Client: What is the starting design, and how does it sit on its target?

Consultant: It is a nanobody against TusB, a sulfurtransferase complex subunit from Gammaproteobacteria.

Target: MMILHLINQSPFQNDNLNTCLRFIESPDSLLLIENGVYGALQKNPCCDLLQSLSKTTQIYALQPDVLARGIHEKLLPYVKQISYTDFVALSVSHHAVQSWL

Starting nanobody: QVQLQESGGGSVQPGGSLTLSCAASGYDYRIYAIGWFRQAPGKENEGVAAIDTIEGETTYADSVKGRFTISRDNAKDTVYLRMNSLKPEDTAIYYCASLVKDRRRRRISQYWGQGTQVTVSS

Modelled complex:
Amino acid sequence: MMILHLINQSPFQNDNLNTCLRFIESPDSLLLIENGVYGALQKNPCCDLLQSLSKTTQIYALQPDVLARGIHEKLLPYVKQISYTDFVALSVSHHAVQSWL
Amino acid sequence: QVQLQESGGGSVQPGGSLTLSCAASGYDYRIYAIGWFRQAPGKENEGVAAIDTIEGETTYADSVKGRFTISRDNAKDTVYLRMNSLKPEDTAIYYCASLVKDRRRRRISQYWGQGTQVTVSS
């Protein structure tokens, strides 16, 4: 079962991303949206877990949210930025979407 | 909750045209994008076309480029798929799908319509 995990809150503000990273399993994917895109910064509270996970899990960030926050040049190199239409296609390719609130 | 409802399916001869509609309904929601997907008998779902709700950016599968057009009516939360030059290979159940933020529940959820049948045959 493939799950698309959504994180919409900053890892600088709560532990949602950290908790998600401990439960996420291959072949799941991670998508960072809204303030969750701060989890894609080169320096963030979860960077070691993200580095380890990136070897087996696809990690995405919603590009409009990245651009709105001015951080597009400061992202971890293995995070793939995606459009709104990619977002829909990604959700459809997974069996379920799990929002971490 | 948000609901997606497809309409406009039917039977046509090869070379014919149909327009599908996908209407979103509900209160206090935000749609990021709406995509059309189809499933032919014995095949997996395939993406057909999608449109973004912010800038109106569109994407199409190679198999439908130049024949299908996706558009959005911002005032009605409705997306249209205009299908021209239909071929027997376009026969499928067509679904619309989206990711939607329900502002009351503060949750982002995947929504699918019920599907609408398109049949292209002599």

Nothing here is measured: structures and binding outcomes alike are computed. Numbering runs sequentially along each chain, with no antibody scheme.

The binder lies along the target helix spanning Y84 to V92. Binder Y32, A33, D52 and I54 gather around target Y84, while framework residues F37 and W112 cover V92. In CDR3, L99 rests on target F87 and S91, K101 forms a salt bridge with E34, and I108 touches I33 and makes a backbone hydrogen bond to S99. Each design is compared with the baseline, the best so far.

Client: Will the swaps G35M, R106G and I108Y let the binder engage the target more strongly?

Consultant: Yes, more strongly, by prediction, so this becomes the baseline. Y108 keeps the backbone bond to target S99, spreads its ring over L6, I33 and F87, and hydrogen-bonds to E34. Tyrosine plausibly suits this greasy patch with an acid at its edge. In CDR1, M35 reaches target S91 and V92, where glycine only grazed V88. G106 trades arginine's faint contact with target L101 for a backbone bond to N8. The pose also shifts, and no swap can take sole credit.

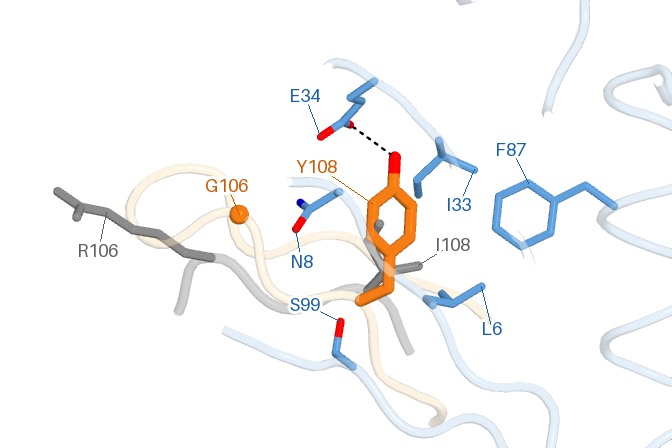
I108Y and R106G near target L6, N8, I33, E34, F87 and S99, with old side chains gray, new ones orange and target residues blue. The close-ups each come from a single predicted structure, whose polar contacts are dashed; the text follows the consensus of the predictions, so the two can differ.

Client: Predict the effect of D52Q, Y108T and Q110L on complex formation.

Consultant: It is predicted to be strongly disfavoured, with no reliable placement of the binder. In the baseline, D52 only brushes the helix, whereas Q110 bonds to the backbone of target S91 and V97. Threonine is probably too small to replace the Y108 ring, though the swaps cannot be separated.

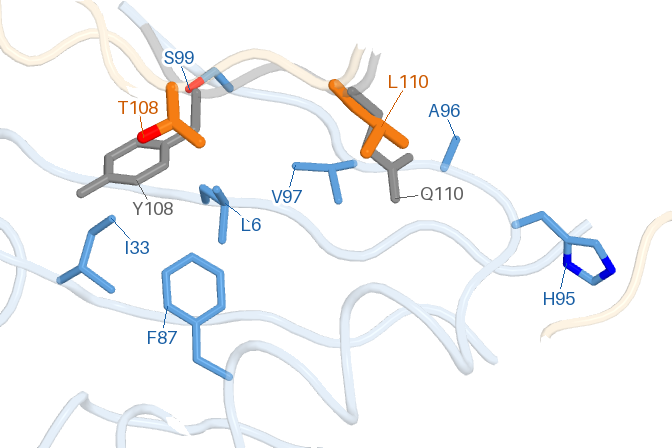
Y108T and Q110L laid onto the earlier pose, near target L6, I33, F87 and V97.

Client: What do K101R and Y108R do to binding?

Consultant: They sharply weaken predicted binding and leave the pose uncertain. Arginine could in principle preserve K101's salt bridge to target E34, but at 108 it brings charge to the nonpolar L6, I33 and F87, a possible cause.

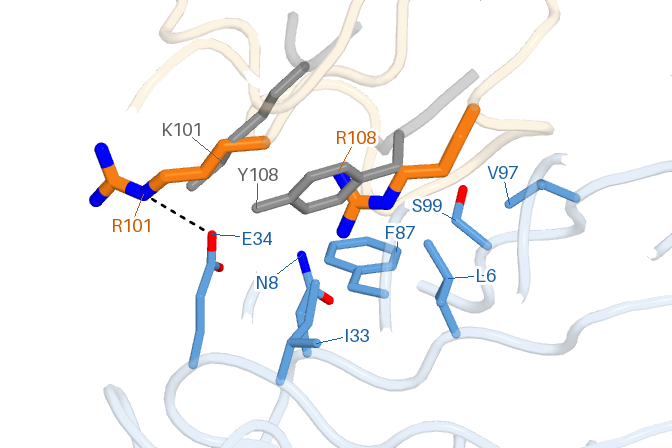
Y108R and K101R near target L6, I33, E34 and F87.

Client: Where does Q110N stand relative to the baseline?

Consultant: Level in predicted binding, so Q110 stays. The shorter amide keeps the bond to target S91's backbone and packs against that residue, but lets go of V97. Gains and losses along the helix appear to cancel.

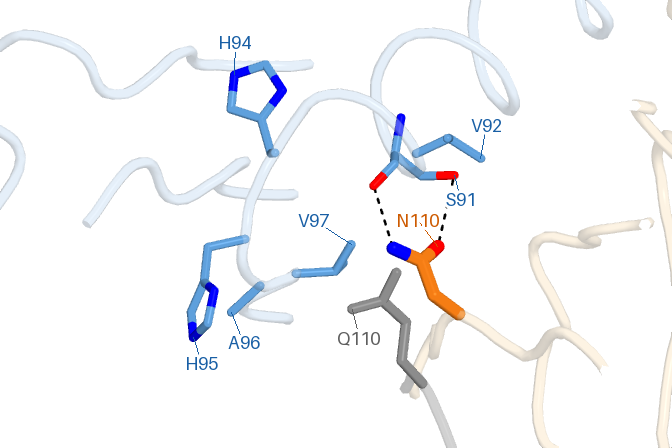
Q110N near target S91, V92 and V97.

Client: Does L99T strengthen the binder's hold?

Consultant: Yes, it strengthens predicted binding and joins the baseline. Leucine at this stage packs only against target F87. Threonine keeps that contact, adds S91 and hydrogen-bonds to it, so a small side chain with both a methyl and a hydroxyl seems to match this aromatic and polar pair. The pose shifts too: binder A33 and A50 settle on T85, and M35 moves from S91 and V92 to A89.

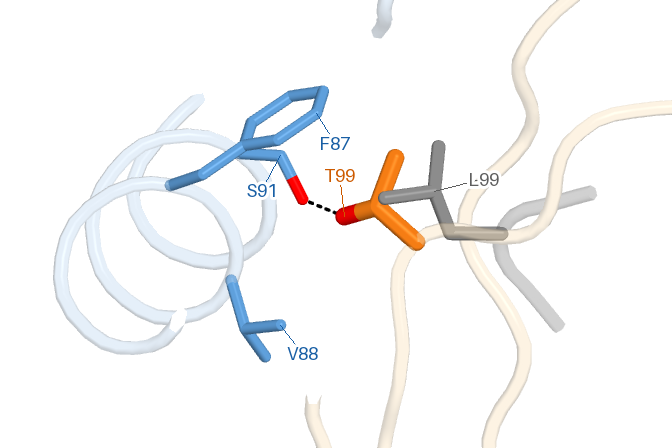
L99T near target F87, V88 and S91.

Client: Will I51K, K101L and Y108R give stronger engagement?

Consultant: No, far weaker engagement is expected, and no dependable pose emerges. Leucine cannot form K101's salt bridge to target E34, and the Y108 ring is gone as well. I51, in CDR2, hardly meets the target, but lysine might disturb the binder's own packing.

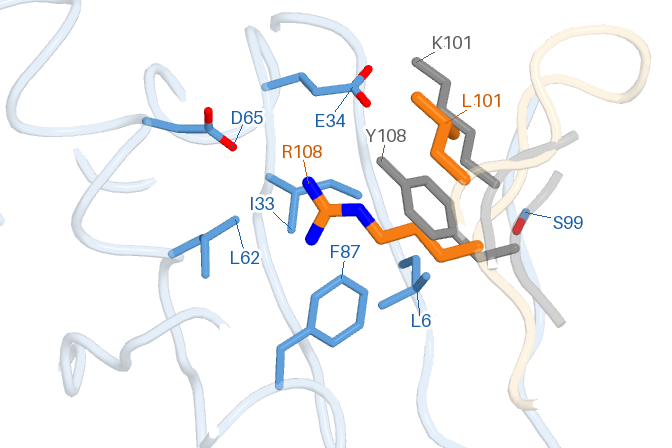
Y108R and K101L laid onto the earlier pose, near target L6, I33, E34 and F87.

Client: How should R107H with Q110L affect complex formation?

Consultant: It is predicted to be favoured, and both swaps carry forward. Q110, by now bonded to the backbone of target S91 and H94, gives way to a leucine lying against S91 and V92. Covering that valine may help. H107 only skims target S99 and L101, where arginine packed on L101, so its contacts suggest no gain.

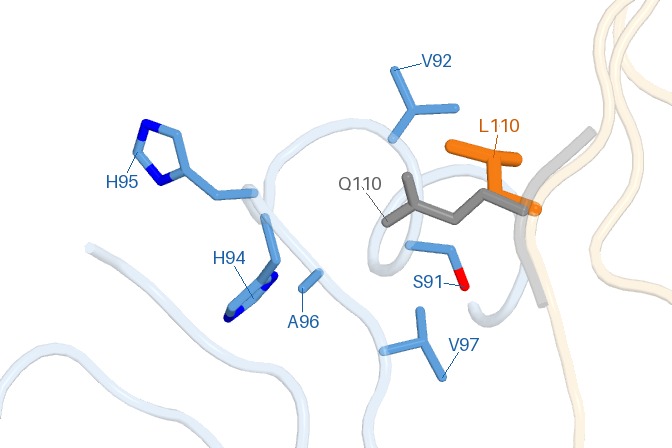
Q110L near target S91, V92 and H94.

Client: What happens to binding with K101R, H107A and Y108A?

Consultant: Predicted binding falls steeply, without a trustworthy pose. H107 has little contact to lose, and R101 keeps the positive charge. Alanine at 108 gives up both the ring and the hydroxyl that meets target E34, making it the likeliest cause, though unproven.

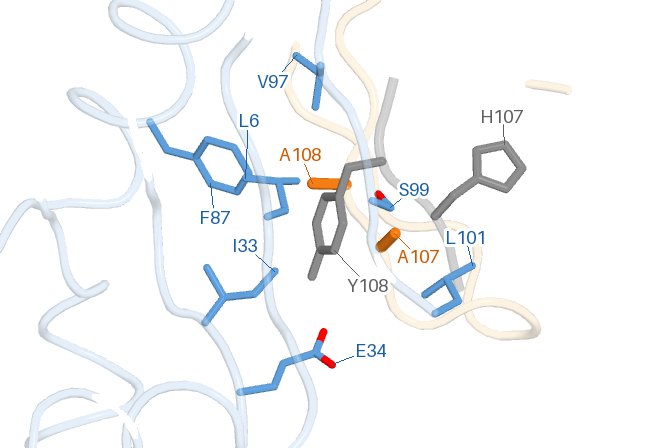
Y108A and H107A laid onto the earlier pose, near target I33, E34, F87 and L101.

Client: Where do S98E and L110Q leave the design?

Consultant: Far behind the baseline in predicted binding. Q110 touches target S91 and V97 but loses leucine's contact with V92. Binder E98, like the serine before it, scarcely reaches V88. Its charge may be hard to accommodate, but the contacts do not account for so large a drop.

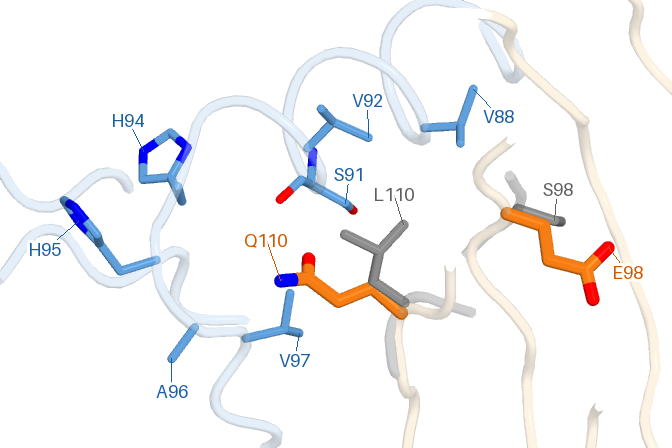
L110Q and S98E near target V88, S91, V92 and V97.

Client: Does I51M tighten the hold?

Consultant: No, predicted binding gets much weaker, and the placement becomes doubtful. I51 only grazes target T85, so contacts do not explain this. The position usually points into a nanobody's core, and its shape may support the CDR2 residues facing the helix.

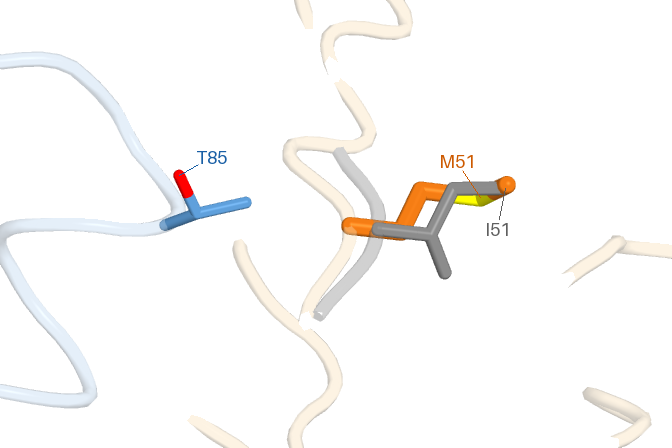
I51M laid onto the earlier pose, near target T85.

Client: Will I51V, Y108F and L110M make the binder engage more strongly?

Consultant: No, much less strongly in the prediction, with no settled pose. Each swap looks conservative, but F108 lacks the hydroxyl that bonds to target E34, and M110 changes the shape presented to S91 and V92. Position 51 already looks sensitive, so the hydroxyl cannot be singled out.

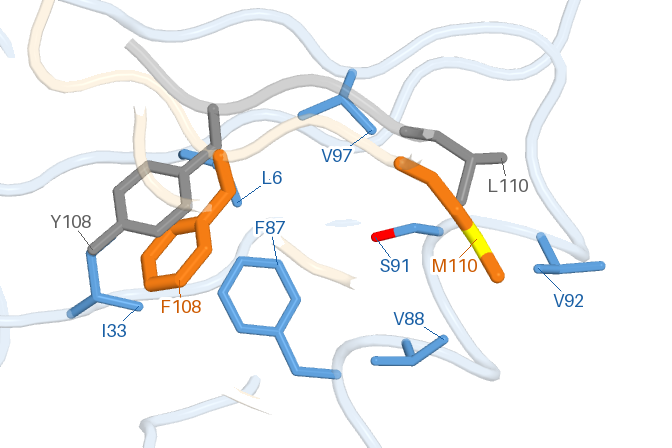
Y108F and L110M laid onto the earlier pose, near target L6, I33, F87, S91 and V92.

Client: What is the forecast for complex formation with L110Q alone?

Consultant: It is predicted to be disfavoured. Glutamine bonds to the backbone of target H94 but gives up the packing on S91 and V92, apparently a poor exchange. The loss is smaller than with S98E alongside, suggesting that the glutamate does harm of its own.

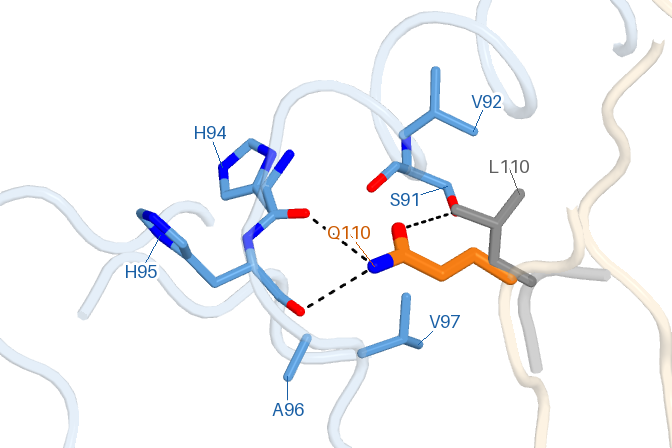
L110Q near target S91, V92 and H94.

Client: What do I51Q and T99M do to binding?

Consultant: They weaken it greatly in the prediction. M99 still touches target F87 but loses threonine's packing and hydrogen bond with S91. Q51 remains at the fringe, just brushing V88, and puts a polar group in a probably buried position.

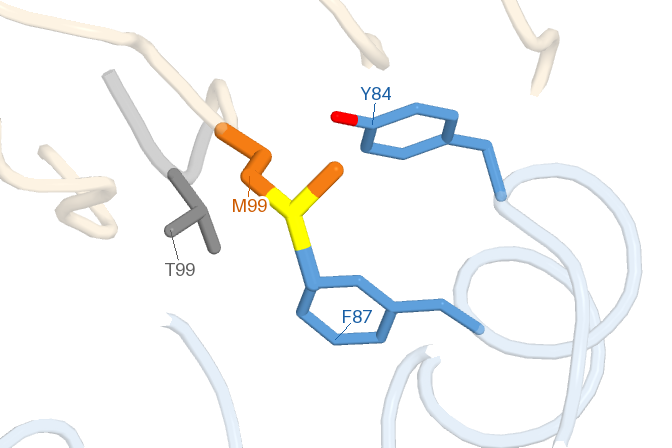
T99M near target Y84 and F87, with the old binder laid onto the new pose.

Client: Where does T99M stand by itself?

Consultant: Behind the baseline in predicted binding, though less so than with I51Q. Methionine spreads across target F87, V88, S91 and V97, yet lacks the hydrogen bond to S91. As with leucine, extra nonpolar bulk seems no substitute for threonine's compact, polar fit.

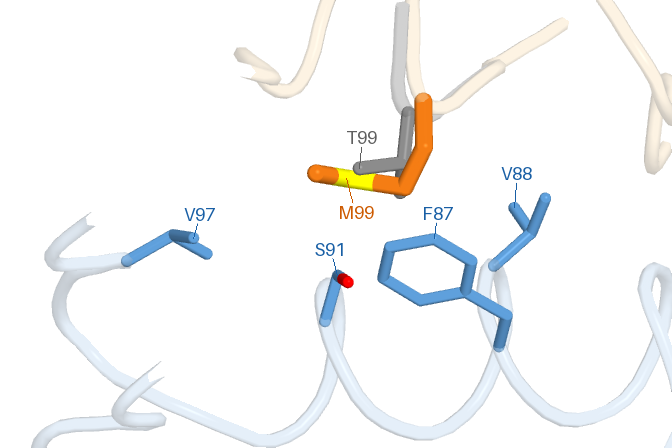
T99M near target F87, V88, S91 and V97.

Client: Do S98L, H107V and Y108M strengthen the hold?

Consultant: No, modelled binding is far weaker, and the binder cannot be placed with confidence. S98 and H107 have only marginal contacts. Methionine could suit the greasy patch at target L6, I33 and F87, but offers neither a flat ring nor tyrosine's bond to E34. Any of these swaps may contribute.

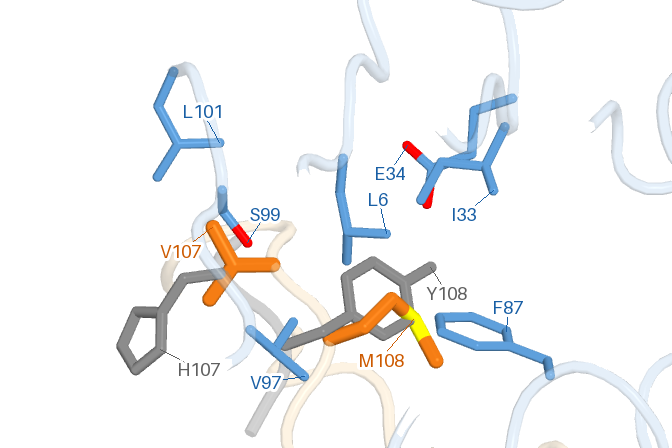
Y108M and H107V laid onto the earlier pose, near target L6, I33, E34, F87 and L101.

Client: Will Y32F and A50G improve engagement?

Consultant: No, it is predicted to be far weaker, with an unreliable pose. Y32 leans on target Y84, and A50 on T85. The swaps remove only a hydroxyl and a methyl, and the baseline shows no hydrogen bond from that hydroxyl to the target, so contacts hardly explain the scale.

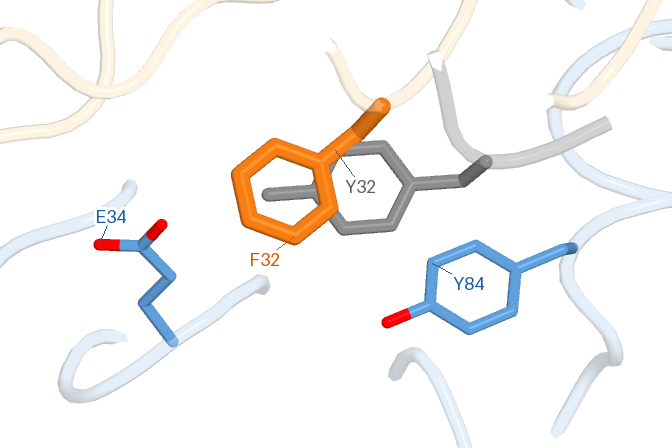
Y32F near target E34 and Y84.

Client: Predict what Y32R does to complex formation.

Consultant: It is predicted to be heavily disfavoured, with no credible pose. A flexible, charged side chain replaces the ring against target Y84. That aromatic pairing probably matters, although phenylalanine does not suffice when combined with A50G.

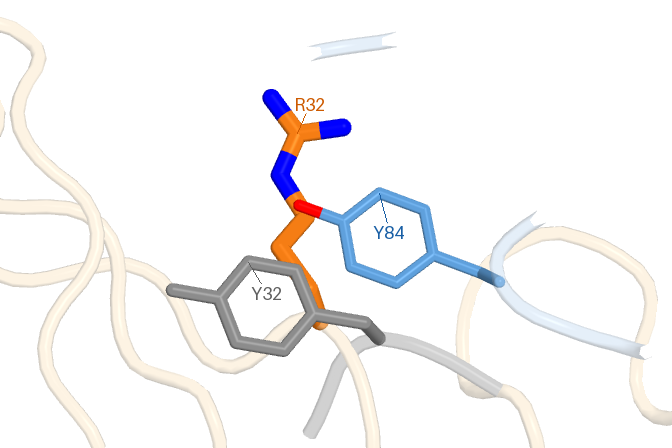
Y32R near target Y84.

Client: What do I51Y, I54G and T99V do to binding?

Consultant: They cut predicted binding sharply, leaving the pose unresolved. G54 has no side chain to lay on target Y84, V99 has threonine's shape without its hydroxyl for S91, and Y51 may crowd the binder's core. Their shares of the loss are unknown.

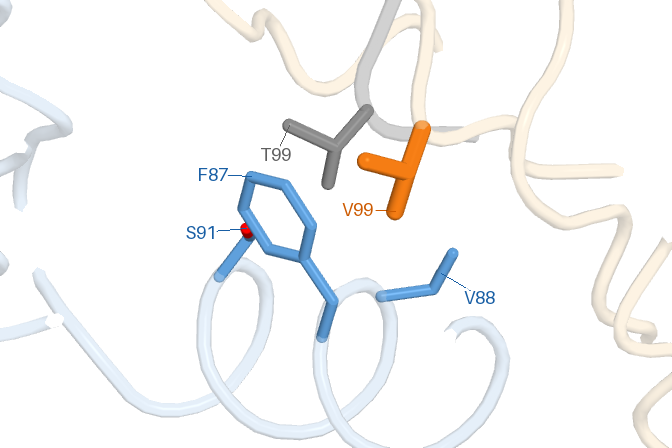
T99V laid onto the earlier pose, near target F87, V88 and S91.

Client: Where does L110N stand against the baseline?

Consultant: Level in predicted binding, so L110 stays. Asparagine keeps the packing on target S91 and V92 and bonds to S91's backbone, while binder Y32 gains F87 and A33 gains V88. Since glutamine does worse in the same setting, size and fit seem to matter more here than greasiness.

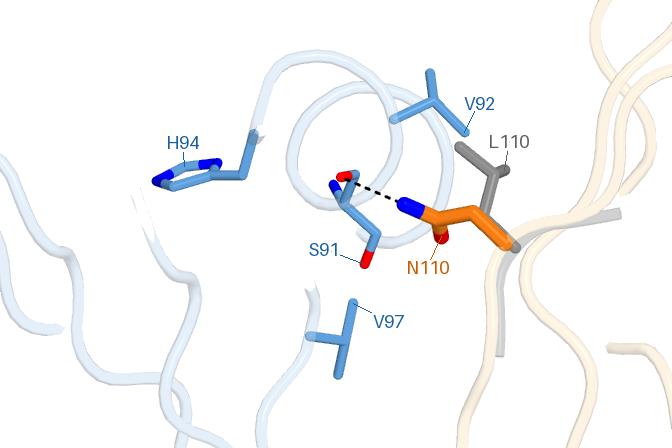
L110N near target S91, V92 and H94.

Client: Which design is best overall?

Consultant: The one carrying G35M, L99T, R106G, R107H, I108Y and Q110L. Its predicted binding is far better than the start's, and its interface is modelled with confidence.

Final nanobody: QVQLQESGGGSVQPGGSLTLSCAASGYDYRIYAIMWFRQAPGKENEGVAAIDTIEGETTYADSVKGRFTISRDNAKDTVYLRMNSLKPEDTAIYYCASTVKDRRRGHYSLYWGQGTQVTVSS

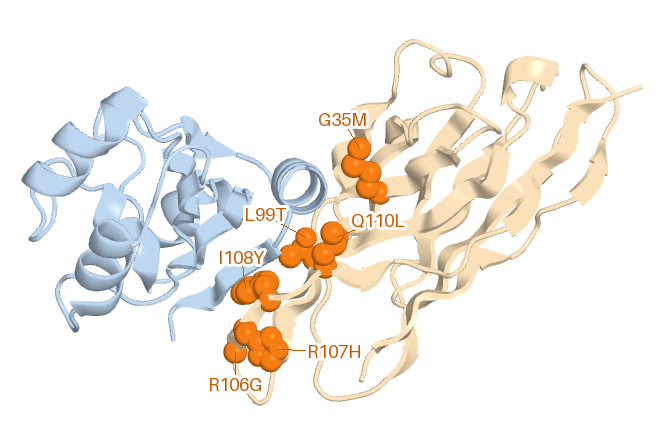
The whole final complex, with the target pale blue, the binder pale orange and side chains that differ from the start as orange spheres.

Client: What does this target want from a binder?

Consultant: The predictions favor close cover of its helix. Binder Y32, A33, D52 and I54 surround target Y84, A33 and A50 meet T85, M35 covers V88 and A89, and F37 and W112 cover V92. Position 99 does best with a small hydroxyl-bearing side chain, threonine, against F87 and S91. Position 110 suits leucine or asparagine, compact enough to rest on S91 and V92.

Beside the helix, they favor tyrosine at 108, with its ring on target L6, I33 and F87 and its hydroxyl on E34, together with lysine at 101 for the salt bridge. Every design replacing either fares far worse, though always with other swaps present.

They disfavor arginine at 32, bulky nonpolar residues at 99, glutamine in place of L110 and probably glutamate at 98. They also favor leaving I51 alone, even though it scarcely meets the target.